# Shaping a minibinder against an H-type lectin domain

The target is an H-type lectin domain-containing protein from Roseobacteraceae, possibly just one domain of it.

Target sequence: MRNTTFRSQRTGVAQGDVEVFSEFDSGGSMWTGSGGRERRLNVRFDHPFRAIPAVQVTASLMDMHQDTAHRSELVAENISETGFDVVFRTWSDSRVARVRAAWMAIGDLPFEDDWDVE

Starting binder: SDERRRLFIIIFLAAWQEASQLPFDSLEEMKEFFYEEFLSNAEQLGVEFSEEELEEAKELGAEALRFEFARQAANQ

The predicted pose of the binder on its target:
Amino acid sequence: MRNTTFRSQRTGVAQGDVEVFSEFDSGGSMWTGSGGRERRLNVRFDHPFRAIPAVQVTASLMDMHQDTAHRSELVAENISETGFDVVFRTWSDSRVARVRAAWMAIGDLPFEDDWDVE
Amino acid sequence: SDERRRLFIIIFLAAWQEASQLPFDSLEEMKEFFYEEFLSNAEQLGVEFSEEELEEAKELGAEALRFEFARQAANQ
Repeated sequence: MRNTTFRSQRTGVAQGDVEVFSEFDSGGSMWTGSGGRERRLNVRFDHPFRAIPAVQVTASLMDMHQDTAHRSELVAENISETGFDVVFRTWSDSRVARVRAAWMAIGDLPFEDDWDVE
Repeated sequence: SDERRRLFIIIFLAAWQEASQLPFDSLEEMKEFFYEEFLSNAEQLGVEFSEEELEEAKELGAEALRFEFARQAANQ
């Protein structure tokens, strides 16, 4: 049985979750500040893809103050064969206590060196 | 082909995104939702996957969703 790959191509899935930030207790600027604000985490794959994978991030927890507008952008950026950045942005008077993100990357795995007798 | 493979990946990720945004009572319900979305997304793009490709989507999906389901439970 194959390791969840197509016979002619090797597809891999990498997935995980990250705490992008938690700033309620610390009083960090995502919770206490205003204006454009960003938090960025670099994610490294355990094993590189052969080509740039497709990456999706989703909020698994987003803890926002109930009295301000909910302004959020959660994206993957700088996607490469070795990793990507999880990026959260907010702006204006939004107050954000913490954010966790789930992510998935799917793409081609490196070819094993298979010799073709043809 | 490379094009079928890229379509498989796009369709797979879209279904995972949809499943990851919703709560489910069980992993089996989450898997069922994922597979139905996979099929629906394929139909919308006019892609007819082979039986082997559909089985691969189920197998990859089951592993990805087992991880995602456990992650959601830990965040409860």

However plausible they seem, all the structures and binding effects here are computed, not measured.

## Helix 3 and the middle of helix 1

Q: Binder F67, on helix 3, rests against target Q15 and G16. What does F67Y do?

A: It is predicted to boost binding, and the mutant becomes the running best. Tyrosine keeps the same partners, so the contacts do not explain the gain. A ring with a hydroxyl may simply suit this fairly polar patch.

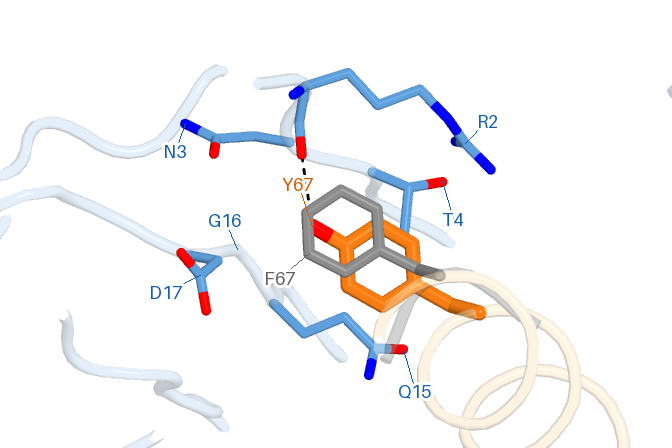
F67Y near target Q15, G16 and D17, with the old side chain gray, the new one orange and target residues blue. Dashes in these pictures mark polar contacts in a single prediction; the description keeps to bonds found in a majority of the models.

Q: On helix 1, binder L13 lies against target A54, Q56, M104 and I106. How does L13D fare?

A: It comes out far behind in the prediction, and leucine stays. The mutant cannot be placed on the target with confidence. Burying a carboxylate among mostly nonpolar side chains probably costs too much, since the charge loses its water and finds no opposite charge.

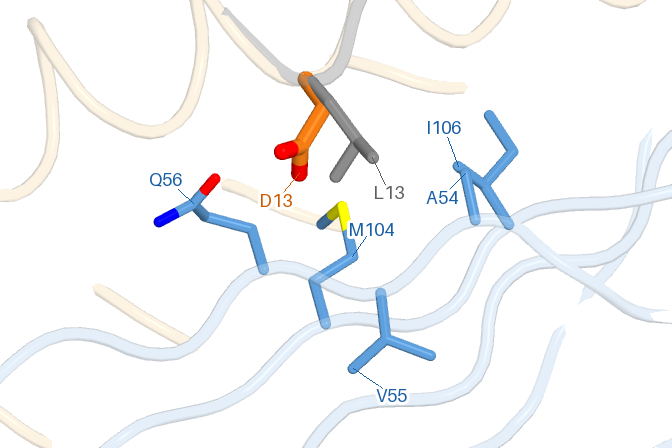
L13D laid onto the earlier design's pose, with target A54, Q56, M104 and I106.

Q: Binder E63, on helix 3, only grazes target Q15. Does E63M make a difference?

A: The prediction hardly moves, so the running best stands. Methionine grazes Q15 just as lightly, which suggests that the position is too peripheral to profit from a hydrophobic side chain.

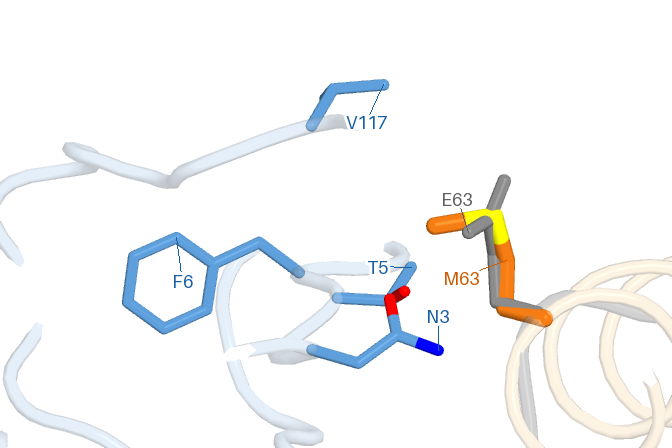
E63M with target N3, T5, F6 and V117.

Q: Binder L13 still sits against target A54, Q56, M104 and I106. What happens with L13A?

A: This mutant outperforms the running best in silico by a wide margin and replaces it. Alanine only brushes those residues, but other contacts appear: binder R6 hydrogen-bonds to the backbone of target I52, and binder I9 settles against target P53 and A54. Leucine may have been propping the helix away from the surface. A residue can touch a great deal and still be too large for its place.

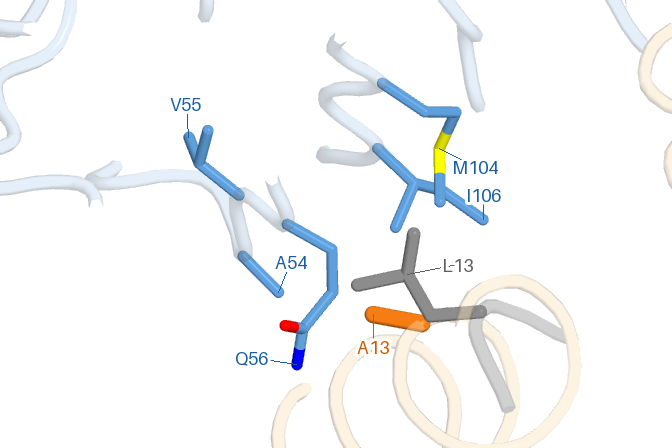
L13A with target A54, Q56, M104 and I106.

Q: Binder R66, on helix 3, lies close to target R2, another positive charge. What should we expect from R66K?

A: It is predicted to diminish binding, so arginine is retained. Lysine makes no lasting contact with the target, and binder I9 loses touch with target P53. Removing a close approach of like charges might sound helpful, but the distant loss hints at a shift in how the binder sits. Its cause is unclear.

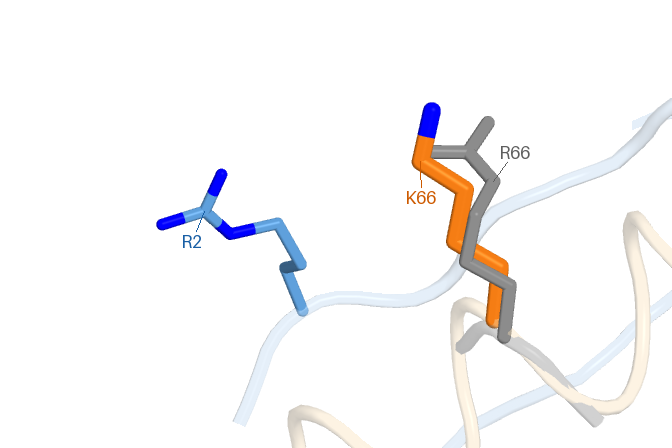
R66K with target R2.

## Helix 1 near target P53, and helix 3 near target F6

Q: Binder I9 nestles against target P53, A54, I106 and G107. How does the shorter side chain of I9V do?

A: It is predicted to be tolerated, without displacing the running best. Valine holds on to A54 and I106 but no longer reaches P53 or G107. The contacts it keeps may be the ones that matter most here.

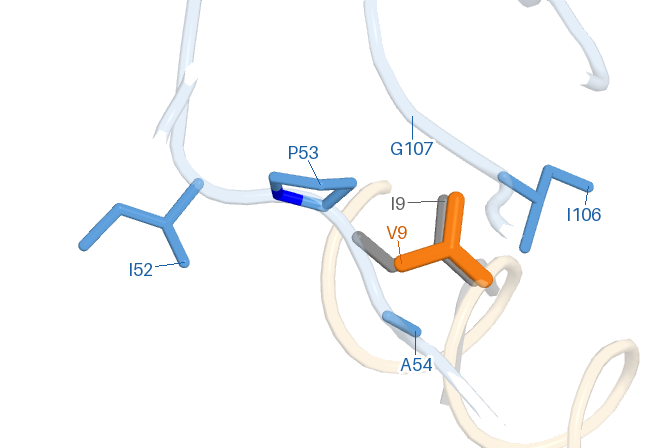
I9V with target P53, A54, I106 and G107.

Q: Binder E59, on helix 3, leans on target F6. What comes of E59F?

A: The mutant finishes about level in silico and is not adopted. One might picture the aromatic rings stacking, but the new phenylalanine finds no steady partner on the target. The glutamate's contact was apparently worth little.

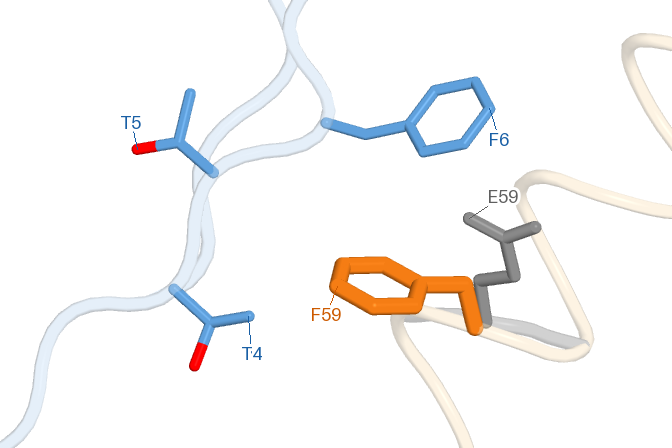
E59F with target T4, T5 and F6.

Q: Binder E55, a turn earlier on the same helix, just brushes target F6. What about E55M?

A: Predicted binding is essentially unchanged, and glutamate stays. Methionine forms no persistent contact, so its flexible, nonpolar chain seems to have nothing to settle on.

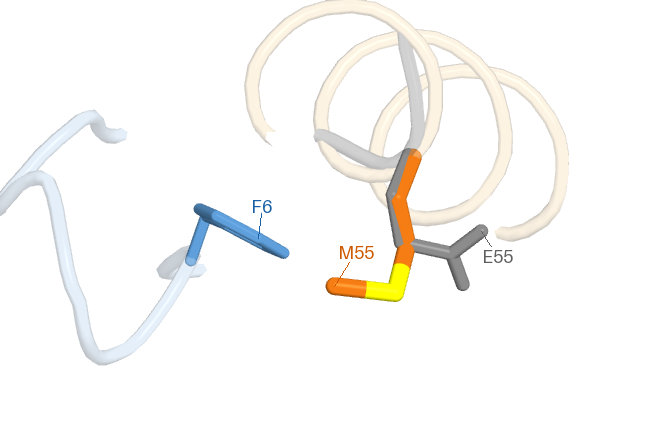
E55M with target F6.

Q: Back on helix 1, binder A13 lightly touches target A54, Q56, M104 and I106. How does A13V compare?

A: It is predicted to be severely damaging, and the running best keeps alanine. Valine presses on target Q56, while binder R6 loses its bond to the target I52 backbone and binder I9 comes away from target P53 and G107. This largely undoes what L13A gained. Valine branches right beside the backbone and is less comfortable in a helix, either of which could spoil a close fit. Taken with leucine and aspartate, it points to a site that favors a very small, uncharged residue.

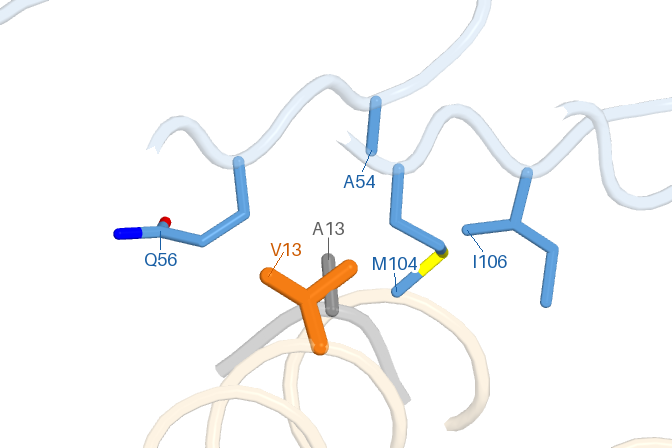
A13V with target A54, Q56, M104 and I106.

Q: Binder E55 has only its faint contact with target F6. Does reversing the charge with E55R matter?

A: It comes out neither ahead nor behind in the prediction, leaving the running best in place. Arginine does not engage the target steadily, and the sign of the charge appears unimportant here.

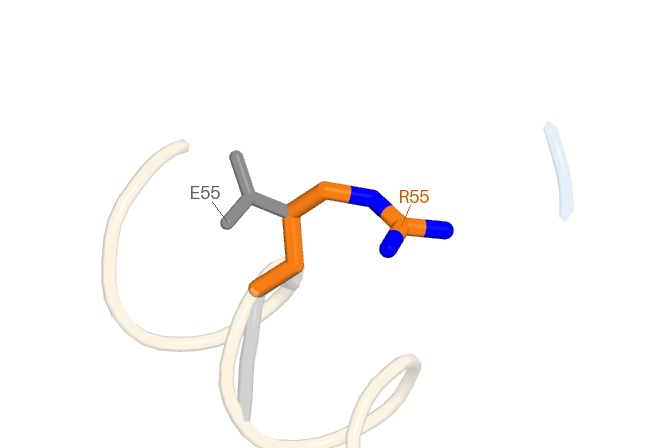
E55R, with no target residue near enough to be drawn.

Q: And if the same glutamate, at the fringe of target F6, is made neutral by E55Q?

A: This too is predicted to be tolerated, and it is not carried forward. Glutamine keeps roughly the shape of glutamate but has no stable target contact. That fits a position contributing little to the interface.

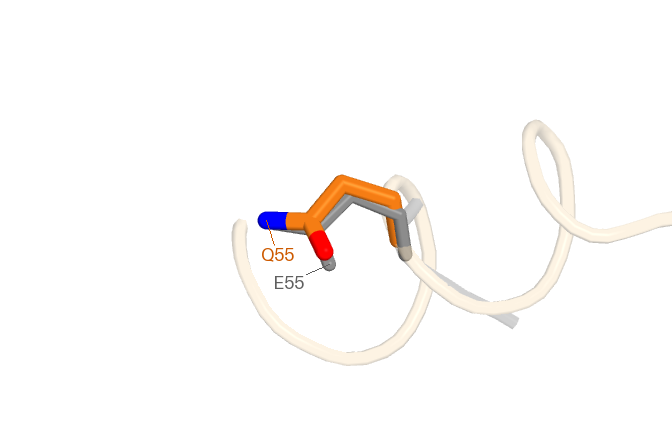
E55Q, with no target residue close enough to appear.

## Aromatic and charged positions on helices 1 and 3

Q: Binder W16, on helix 1, spreads across target Q56, T58, W103 and M104. What is the effect of W16I?

A: The mutant underperforms heavily in silico, so tryptophan remains. Isoleucine reaches only M104. The losses spread along the helix, as binder I9 leaves target P53 and A54 and binder F12 leaves target M104. The broad, flat indole probably both covers this stretch of strands and steadies its neighbours, which a compact hydrophobic side chain cannot do.

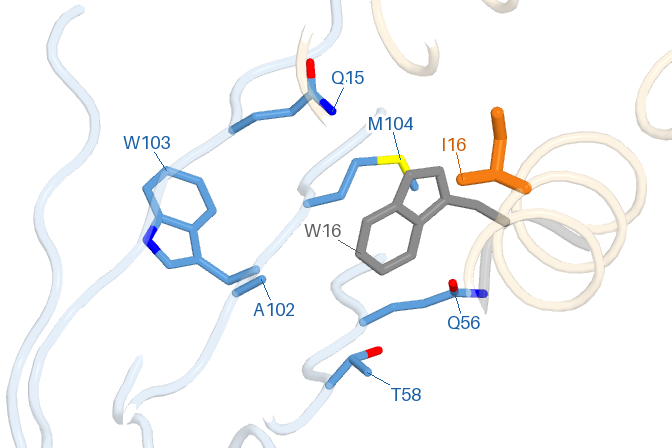
W16I with target Q56, T58, W103 and M104.

Q: Binder R5, near the start of helix 1, hydrogen-bonds to target T11. Where does R5D land?

A: It lands about even with the running best in the prediction, and arginine is kept. Aspartate has no steady target contact. Elsewhere, binder S20 gains a contact with target T58, while binder L60 parts from target V13. These changes may offset one another, or the hydrogen bond may add little, as is common where water competes for the same groups.

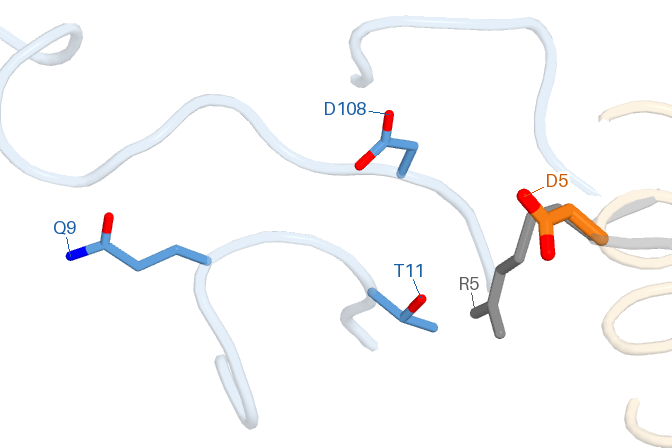
R5D with target Q9, T11 and D108.

Q: Binder Y67 now lies against target R2 and Q15. How does Y67M perform?

A: It comes out behind in the prediction, and tyrosine stays. Methionine keeps Q15 but loses R2, and a new contact between binder S20 and target T58 does not make up the difference. With tyrosine ahead of both phenylalanine and methionine, a flat ring with a polar tip seems the best match among those tried.

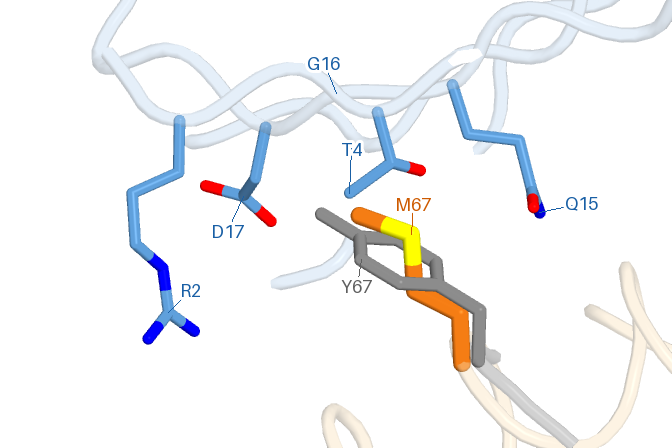
Y67M with target R2, Q15, G16 and D17.

Q: Binder E55 still skims target F6. What does the branched side chain of E55V bring?

A: No real change is predicted, so the running best is unaltered. Valine skims F6 much as glutamate does. Charged, polar and nonpolar residues all behave alike here, suggesting that the target scarcely senses this position.

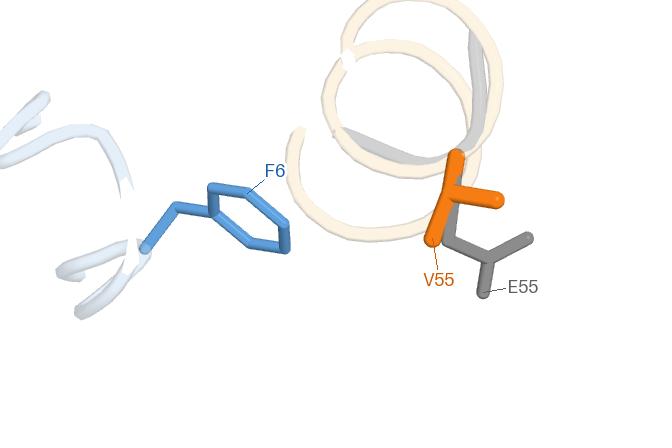
E55V with target F6.

## Helix 2 and the start of helix 1

Q: Binder L45, on helix 2, has no steady contact with the target. What does L45E do?

A: It is predicted to be advantageous, and this mutant becomes the running best. Glutamate makes no steady contact either, so the interface offers no explanation. An effect on the binder's own fold or overall charge is possible, but that is conjecture.

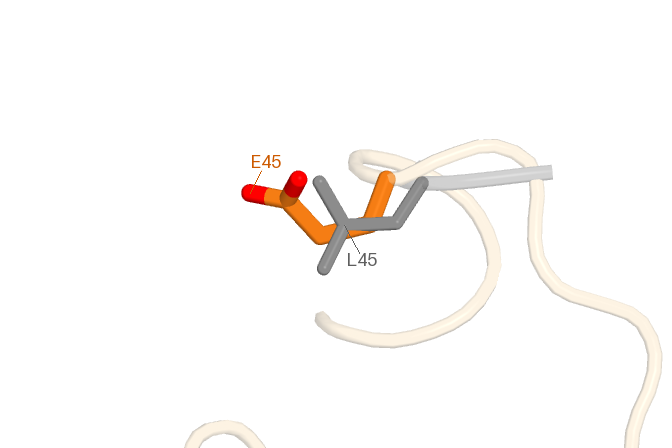
L45E, with no target residue within drawing range.

Q: Binder R6 hydrogen-bonds to the backbone of target I52, in a loop. How does R6L turn out?

A: The mutant underperforms in silico and is set aside. Leucine has no side-chain hydrogen-bond donor and finds no lasting contact in exchange. Arginine probably helps tether this end of helix 1 to the loop.

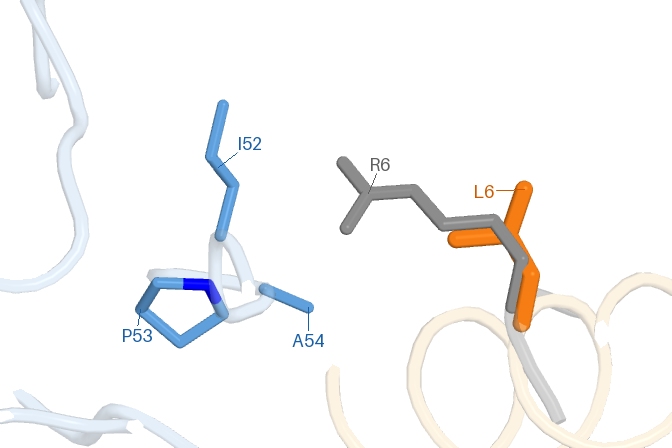
R6L with target I52, P53 and A54.

## The whole interface

The best design overall carries F67Y, L13A and L45E. It comes out far ahead of the starting binder in the prediction, with a confidently modelled interface.

Final binder: SDERRRLFIIIFAAAWQEASQLPFDSLEEMKEFFYEEFLSNAEQEGVEFSEEELEEAKELGAEALRYEFARQAANQ

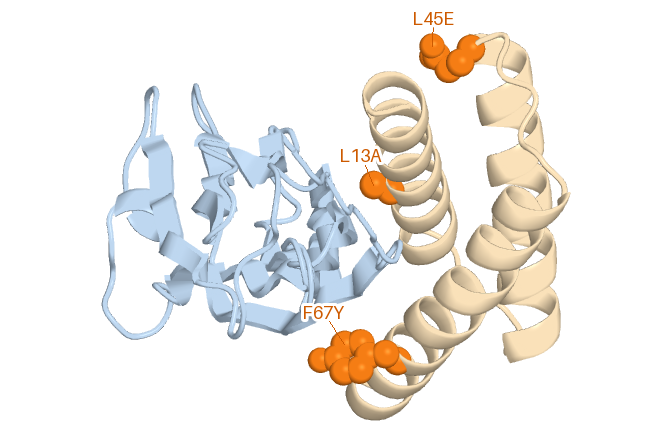
The final complex, with the target pale blue, the binder pale orange and the side chains that differ from the start as orange spheres.

The predictions favor a helix 1 that lies close against the target's strands. Binder position 16 does best with the broad tryptophan ring over target Q56, T58, W103 and M104, and position 13 with alanine, which seems to leave room for a snug fit. Position 9 accepts isoleucine or valine against target A54 and I106. Arginine is favored at position 6, where it can bond to the target I52 backbone. On helix 3, the preferred residues are tyrosine at 67, beside target Q15, and arginine at 66. Glutamate at 45 is favored for reasons the contacts do not reveal.

Other modelled contacts go untested by mutation. Binder F12 lies on target V13, M104 and I106, binder L60 on target T11 and V13, and binder S20 on target T58. Binder Q17 hydrogen-bonds to target Q56 and the V57 backbone, binder E56 to target T11, and the backbone of binder A64 to target Q15. Binder R71 forms a salt bridge with target D17.

Binder positions 5, 55, 59 and 63 are indifferent to the substitutions tried. What the predictions advise against is bulk, branching or negative charge at 13, giving up the ring at 16 or 67, and trading arginine for leucine at 6 or lysine at 66.